# A helical minibinder against a helix-turn-helix transcriptional regulator

The starting design is a helical binder of 94 residues that lays its first three helices against a helix-turn-helix transcriptional regulator from Gammaproteobacteria. All structures and binding effects described here are computed predictions, and none has been measured.

Target: MAYDPLIQALKERREAAGLSQNQTAKMIGVSLKTYQRIERGDTDIKMSHYRTLVENLKTTDLDISLDMLRIDKTTPWDVAAAARTLPPDVRTVLVSLIMMLYRDKTPE

Starting design: SNEEEKEKLLREIVKILEKVIKKAAEKSREEILLILIAIILGVLKGADPERVESAFKIVFDIVEDDDDNSEDDKKEVKKLLKEMYKVVMKLMKV

The two are predicted to dock like this:
């Protein structure tokens, strides 16, 4: 199933947080049975439930995606080393996009 | 050289990324950017192509699920994402 890496990443974070399937089902507003079907891969997770899980598991889309990609984050230098391989002008564009999002979120 | 080709493809990817973020719905821009950054970093660290495809699937679904964008805007963003996907796959072969 196309969502299998995402579901595995979310499950791992649920377990690391010490949360039961029932607690997590309540968190996203579904029955325990529905949550078990999602986590088993029998039904696709809705994007609204994905977003609620990201927020409540106190993680980010970046961290979940790195988990899905199996990028080891136990050593911060692995991520920093990858970023250092980027040409300086590419890094500048990525930073400017981040700053643009921050500016766009400022109400005026 | 392979190094020059990688840099060329990375520059293409970020040009497309800029267009995607500027056209994406405001509510989803951060999600899309963070996932696409993870994809770029993952490719540089040798991520499995199947997992890269799965991460792109999430981005496509975020774009499709957005209730603030028109269908024309969603089509445009999805077209840009398909272009980015092709360049990312090419980078993985270098």
């Amino acid at each position: 199933m196309a969502y299998d890496p995402l579901i595995q990443a979310l499950k791992e974070r649920r377990e690391a947080a010490g949360l039961s399937q029932n607690q997590t089902a309540k968190m996203i507003g579904v029955s325990l049975k529905t949550y078990q079907r999602i986590e088993r891969g029998d039904t696709d997770i809705k994007m609204s439930h994905y977003r609620t899980l990201v927020e409540n598991l106190k993680t980010t889309d970046l961290d979940i995606s790195l988990d899905m990609l199996r990028i080891d984050k136990t050593t911060p230098w692995d991520v920093a080393a990858a970023a250092r391989t980027l040409p300086p002008d590419v890094r500048t564009v990525l930073v400017s996009l981040i700053m643009m999002l921050y500016r766009d979120k400022t109400p005026e | 050289s392979n190094e020059e080709e990688k840099e060329k493809l990375l520059r293409e990817i970020v040009k497309i990324l800029e267009k995607v973020i500027k056209k994406a719905a405001e509510k989803s821009r951060e999600e899309i950017l963070l996932i696409l950054i993870a994809i770029i970093l993952g490719v540089l660290k040798g991520a499995d192509p199947e997992r890269v495809e799965s991460a792109f699937k999430i981005v496509f679904d975020i774009v499709e699920d957005d209730d603030d964008n028109s269908e024309d805007d969603k089509k445009e963003v999805k077209k840009l994402l398909k272009e980015m996907y092709k360049v990312v796959m090419k980078l993985m072969k270098v």

Binder helix 1 sets Leu10, Val14 and Leu17 against a nonpolar stretch of the target running from Leu86 to Leu97, and its Arg11 pairs with target Asp89. Helix 2 crosses the middle of the site, where its Leu33, Leu34 and Ile37 meet target Leu62, Leu97, Ile98 and Leu101. Helix 3 reaches the target's N-terminus, Met47 and Met68.

Each variant is compared with the reference, the best design up to that point.

## E30M, L34Y and L41V

The predicted effect of E30M, L34Y and L41V, all in helix 2, is negative. Binder Met30 still touches target Leu101 but cannot keep the glutamate's salt bridge to Lys105. Tyr34 holds target Leu62 and loses Asp61, while Val41 gains packing on target Leu66 and Ala82. The lost charge pair or a poorly placed tyrosine hydroxyl may be responsible, but the changes cannot be separated.

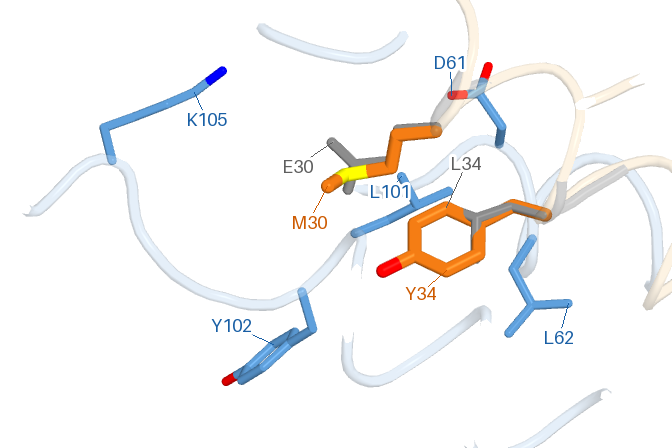
L34Y and E30M near target Asp61, Leu62, Leu101 and Lys105, with old side chains in gray, new ones in orange and target residues in blue. The close-ups each come from a single predicted structure, whose polar contacts are dashed; the text goes by what most predictions agree on, which may be fewer bonds.

## E7R

E7R, in helix 1, has a neutral predicted effect and is not kept. Binder residue 7 rests on target Pro87 as either glutamate or arginine. Both have methylene groups to lay against a proline ring, which may be why the charge matters little.

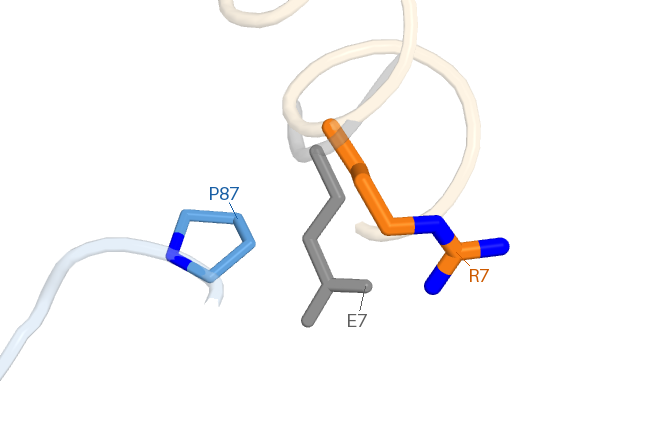
E7R beside target Pro87.

## K57D

With K57D in helix 3, predicted binding is essentially unchanged, and the reference stands. Binder Lys57 lies against target Ala2, which the shorter aspartate only grazes. This peripheral contact appears to contribute little.

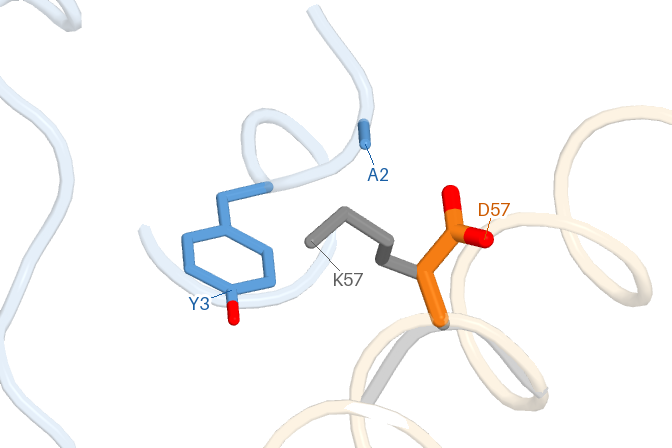
K57D near target Ala2 and Tyr3.

## L41R

For L41R, the predicted effect is negative. Binder Leu41 sits loosely by target Val79, Ala82 and Ala83, whereas arginine reaches Ile71. Elsewhere, binder Glu31 loses its salt bridge to target Arg51. The new charge finds no partner in these largely nonpolar surroundings, so the cost of shedding its water probably goes unpaid.

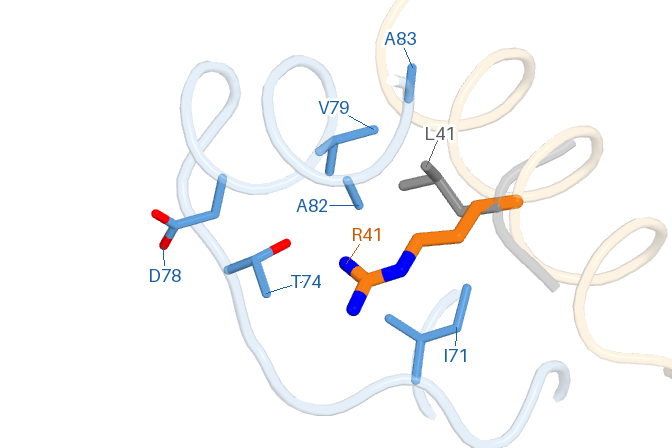
L41R among target Ile71, Val79, Ala82 and Ala83.

## D65E

D65E makes no appreciable difference to predicted binding and is set aside. The longer acid in binder helix 3 keeps its packing on target Met47, but trades a salt bridge with target Arg51 for a hydrogen bond to the Met47 backbone. The exchange seems roughly even.

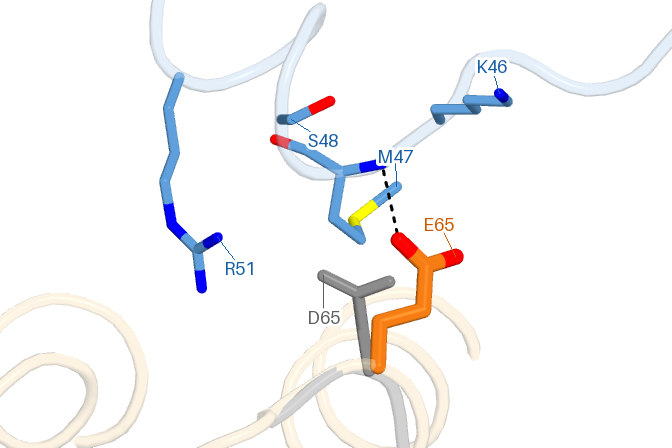
D65E near target Met47 and Arg51.

## E50K

The predicted effect of E50K is positive, and this variant becomes the reference. Binder Glu50, in helix 3, has no persistent contact, while lysine lies against target Tyr3 and Pro5. Its long aliphatic stem suits those rings and can leave the charged tip in water.

The interface also adjusts elsewhere. Binder Glu30 gains a hydrogen bond to target Tyr102, and Glu31 leaves target Arg51 to bond with the backbone of Asp61 and Leu62. The benefit may therefore be partly indirect.

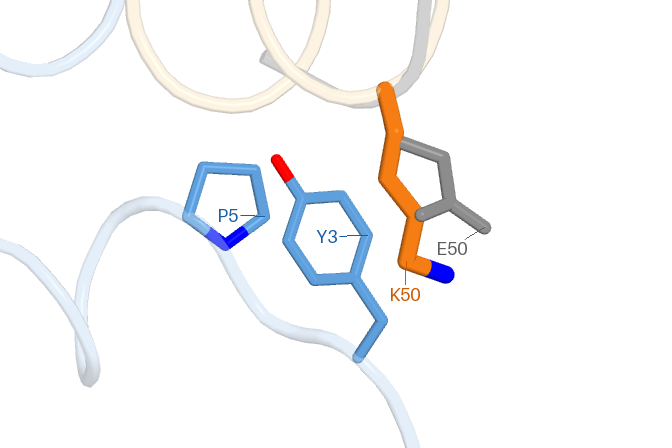
E50K beside target Tyr3 and Pro5, with the old binder superimposed on the new pose.

## I35G, L41F and R51F

Combining I35G, L41F and R51F has a strongly negative predicted effect. Binder Gly35 gives up the isoleucine's packing on target Asp61, Leu62 and Ser65, and glycine also tends to weaken helices. Binder Phe51 touches target Trp77, abandoning the arginine's hydrogen bonds to Tyr3 and the Met68 backbone. Phe41 spreads over a broad nonpolar patch from target Leu66 to Leu86, but any benefit from that does not rescue the variant.

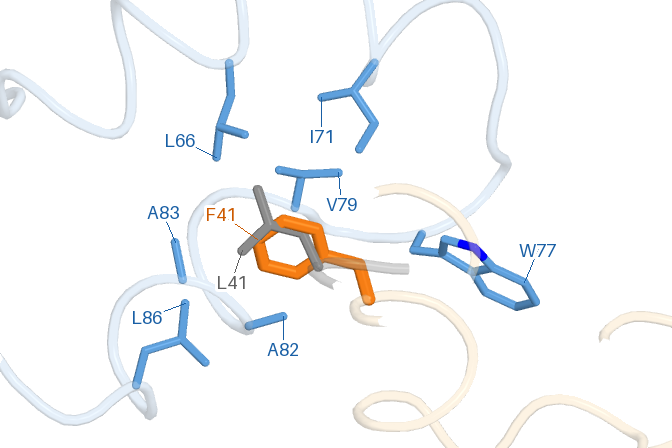
L41F among target Leu66, Ile71, Val79, Ala82, Ala83 and Leu86.

## L41M and L44Y

L41M with L44Y is strongly negative in its predicted effect. Binder residue 41 still meets target Ala82, and residue 44 still meets Leu86, so the contacts do not explain the decline. Methionine's flexibility or tyrosine's bulk could carry a cost.

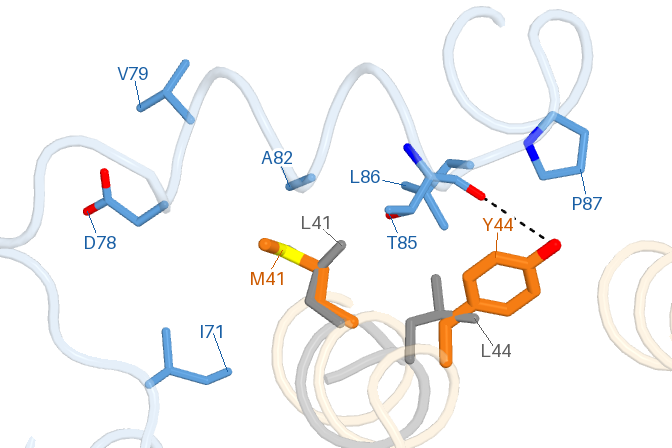
L41M and L44Y near target Val79, Ala82, Thr85 and Leu86.

## R11K, L41M and L44Q

For R11K, L41M and L44Q together, the prediction is negative. Binder Lys11 preserves the salt bridge to target Asp89, and Met41 adds contact with target Val79. Gln44 stays on target Leu86 and hydrogen-bonds to Thr85. Such bonds replace bonds to water and may not compensate for losing a leucine, though Met41, shared with the previous variant, is also a suspect.

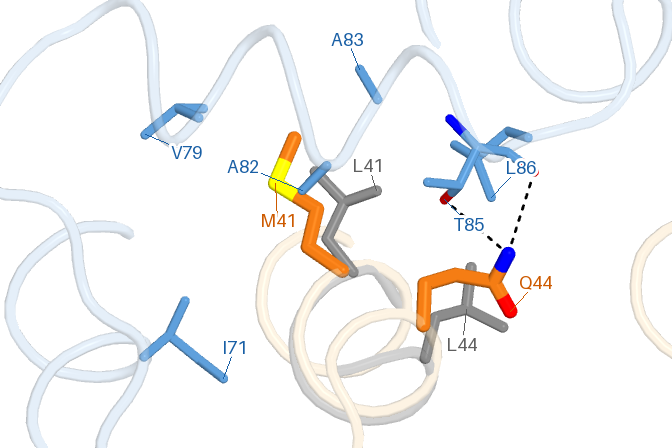
L41M and L44Q near target Val79, Ala82, Thr85 and Leu86.

## E31R, L34E and L44F

A large negative effect is predicted for E31R, L34E and L44F. Binder Arg31 turns a like-charge encounter with target Asp61 into a salt bridge, but loses the glutamate's backbone hydrogen bonds. Phe44 remains on target Leu86. Glu34 places a carboxylate against the nonpolar target Leu62, a plausible source of the penalty, although it is not tested alone.

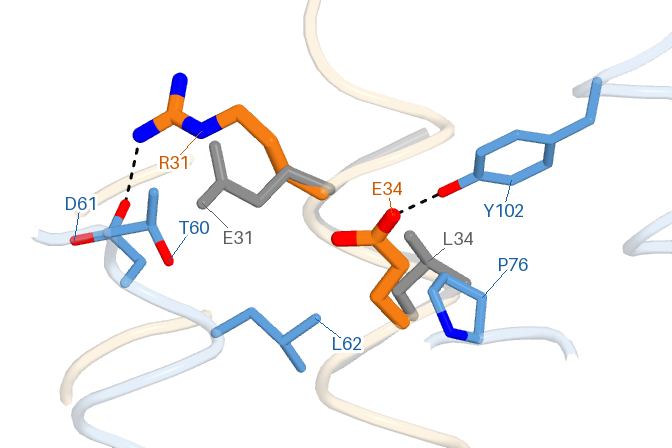
E31R and L34E near target Asp61, Leu62 and Pro76.

## E7R, A47E and V52I

E7R, A47E and V52I give a positive predicted effect, and all three enter the reference. In the loop after binder helix 2, Ala47 only brushes target Leu69, whereas glutamate forms a salt bridge with target Arg70. Arg7 stays on target Pro87, and residue 52 remains at the margin of Leu69. Since E7R alone is neutral, the new charge pair is the likeliest explanation, though no variant isolates it.

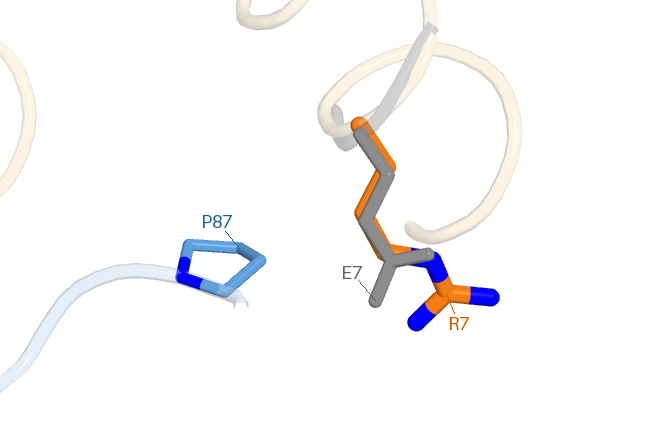
E7R against target Pro87.

## K50E and A55V

The predicted effect of K50E with A55V is neutral, and neither is retained. Restoring glutamate at binder position 50 removes the contacts with target Tyr3 and Pro5. Val55 extends the alanine's packing on target Leu69 to Ser65 and Met68. A gain at one position may offset a loss at the other.

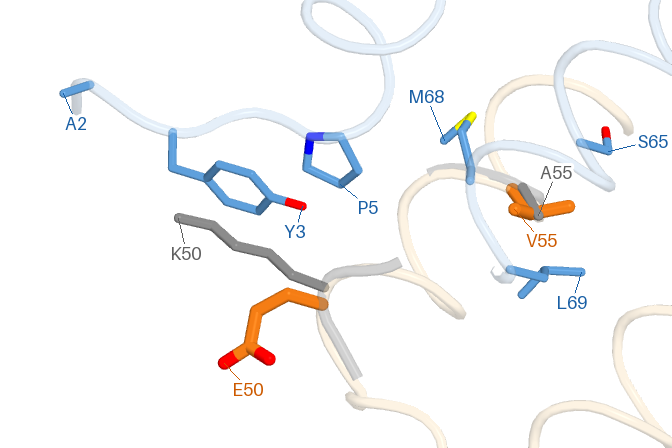
A55V and K50E near target Tyr3, Pro5, Ser65, Met68 and Leu69.

## E18Q, K22Y and E31Q

E18Q, K22Y and E31Q leave the prediction about level, so the reference stays. Binder Gln18 keeps target Leu97 but loses Val93, and Tyr22 adds packing on target Leu97 and Met100 where lysine has no steady partner. Gln31 removes the like charge near target Asp61 and retains the hydrogen bond to the Leu62 backbone, but loses the one to Asp61. These trades appear to balance.

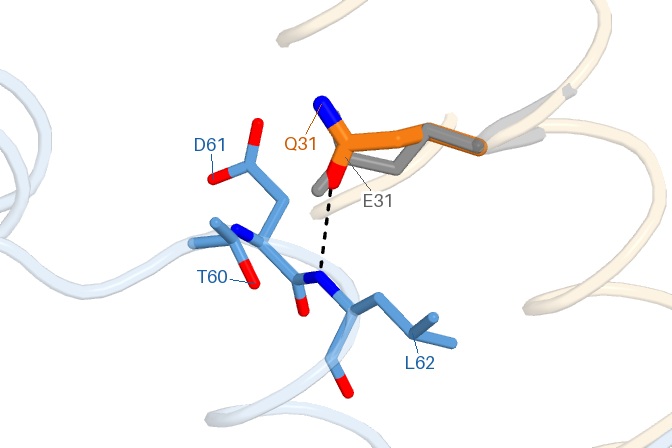
E31Q beside target Thr60, Asp61 and Leu62.

## I35V

I35V is neutral in its predicted effect and is not adopted. Binder Val35 loses target Asp61 but still covers Leu62 and Ser65. A smaller branched side chain seems sufficient here.

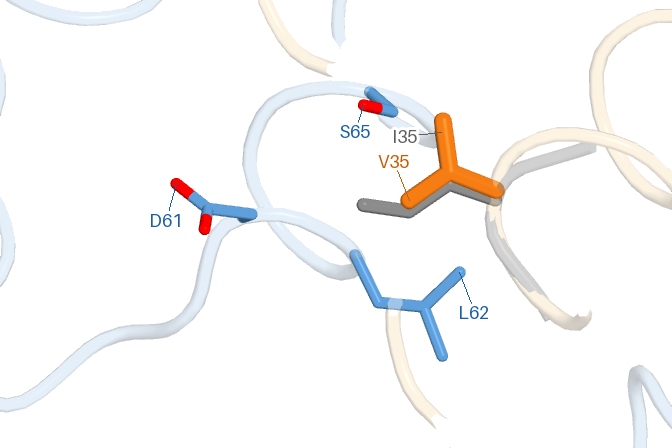
I35V against target Asp61, Leu62 and Ser65.

## L34F and E83K

With L34F and E83K, the predicted effect is positive, and both are carried forward. Binder Leu34 already contacts target Leu62, Pro76 and Val79, and phenylalanine keeps these while reaching Ile98. The ring probably fills this nonpolar pocket more completely, without tyrosine's hydroxyl to accommodate. Residue 83, in binder helix 4, has no lasting target contact before or after, although an indirect contribution cannot be excluded.

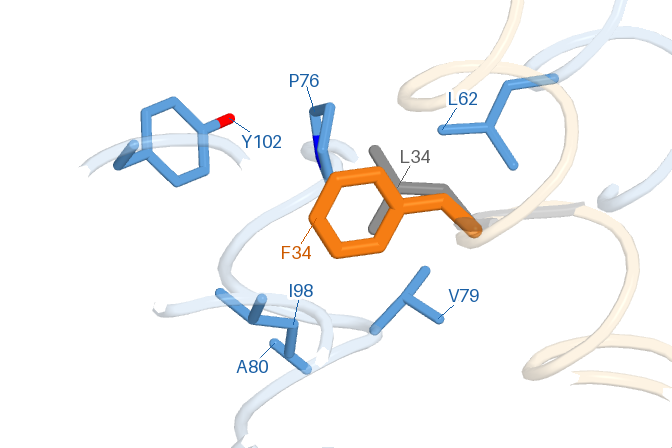
L34F among target Leu62, Pro76, Val79 and Ile98.

## E30A, L33A and I58V

The changes E30A, L33A and I58V have a negative predicted effect. Binder Ala30 loses the hydrogen bond to target Tyr102 and the salt bridge to Lys105. Ala33 keeps target Leu101 but falls short of Leu97 and Ile98, and Val58 no longer reaches target Ile64 or Met68. Every side chain shrinks, and each may contribute to the decline.

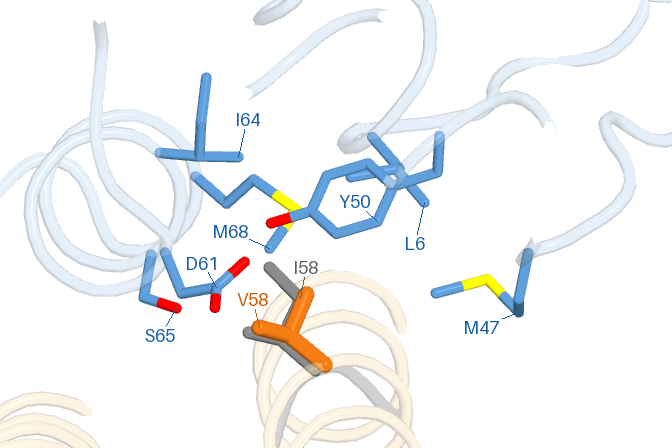
I58V near target Tyr50, Asp61, Ile64 and Met68.

## R7E, F34M and K45Y

R7E, F34M and K45Y together are predicted to have a strongly negative effect. Binder Glu7 still lies on target Pro87. Met34 retains only target Leu62, losing Pro76, Val79 and Ile98, while Tyr45 exchanges a hydrogen bond to the target Leu69 backbone for packing on Ala82. Since position 7 earlier tolerates either charge, the underfilled pocket and the change at 45 are the likelier causes.

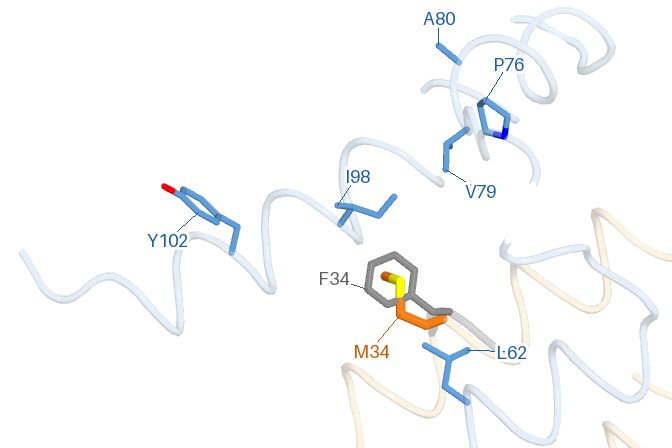
F34M among target Leu62, Pro76, Val79 and Ile98.

## R29L, A38E and E47V

For R29L, A38E and E47V, the predicted effect is strongly negative. The binder cannot be placed reliably, so only the old contacts offer clues. Binder Arg29 rests on target Leu101, and Glu47 pairs with target Arg70, which valine cannot do. Ala38 faces target Leu66, Leu69, Ile71 and Val79, where a glutamate would probably be crowded and poorly hydrated.

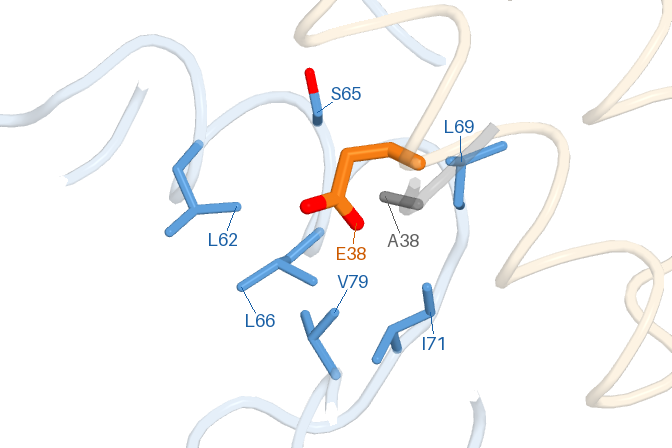
A38E near target Leu66, Leu69, Ile71 and Val79.

## L17M, K50S and A55M

L17M, K50S and A55M bring a large negative predicted effect. No trustworthy bound arrangement emerges, leaving the cause uncertain. In the reference, binder Leu17 meets target Leu94, Lys50 lies along target Tyr3 and Pro5, and Ala55 touches target Leu69. Serine is likely too short to replace the lysine, and methionine may overfill a space at 55 that accepts valine.

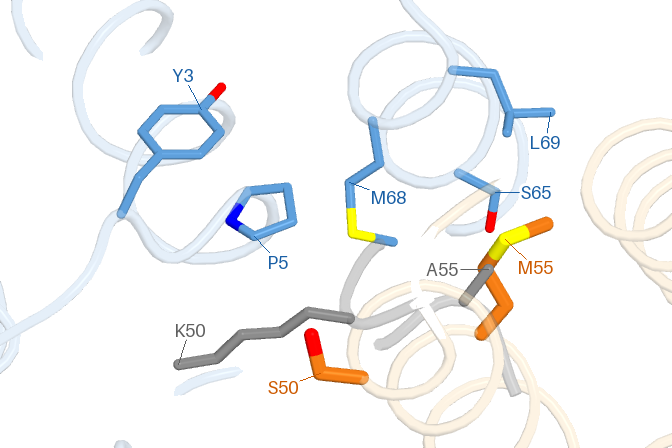
A55M and K50S near target Tyr3, Pro5, Met68 and Leu69.

## The resulting design

The best design is the L34F and E83K variant, which also carries E7R, A47E, E50K and V52I. Its predicted binding is far better than that of the start, and its interface is modelled with confidence.

Final design: SNEEEKRKLLREIVKILEKVIKKAAEKSREEILFILIAIILGVLKGEDPKRIESAFKIVFDIVEDDDDNSEDDKKEVKKLLKKMYKVVMKLMKV

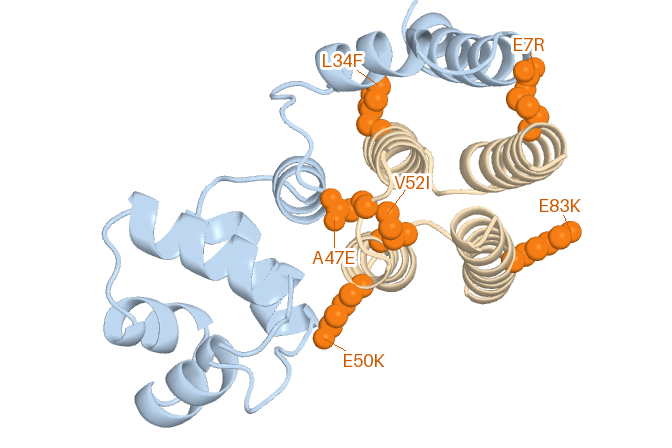
The whole final complex, with the target in pale blue, the binder in pale orange and side chains that differ from the start as orange spheres.

## What this target wants from a binder

The predictions favor a well-filled nonpolar center. Binder position 34 does best with phenylalanine, set among target Leu62, Pro76, Val79 and Ile98. Around it, the favored design keeps aliphatic side chains at 10, 14, 17, 33, 37 and 58, isoleucine or valine at 35, a small residue at 38 and 55, and leucine at 41 and 44. Every variant that replaces either of those leucines fares worse, although only L41R is tested alone.

At the rim, the predictions favor long polar side chains with specific partners. Binder Arg11 pairs with target Asp89, Glu30 with target Tyr102 and Lys105, and Glu47 with target Arg70. Binder Lys50 and Arg51 cover the target's Tyr3 and Pro5 region. Binder positions 7, 57 and 65 tolerate the single changes tried.

The predictions disfavor charges facing the nonpolar patches at binder positions 34, 38 and 41, sharply truncated side chains at 33 and 35, and added contacts that come at the expense of established hydrogen bonds. Most of these cautions come from combined changes, so they are firmer as a pattern than for any single position.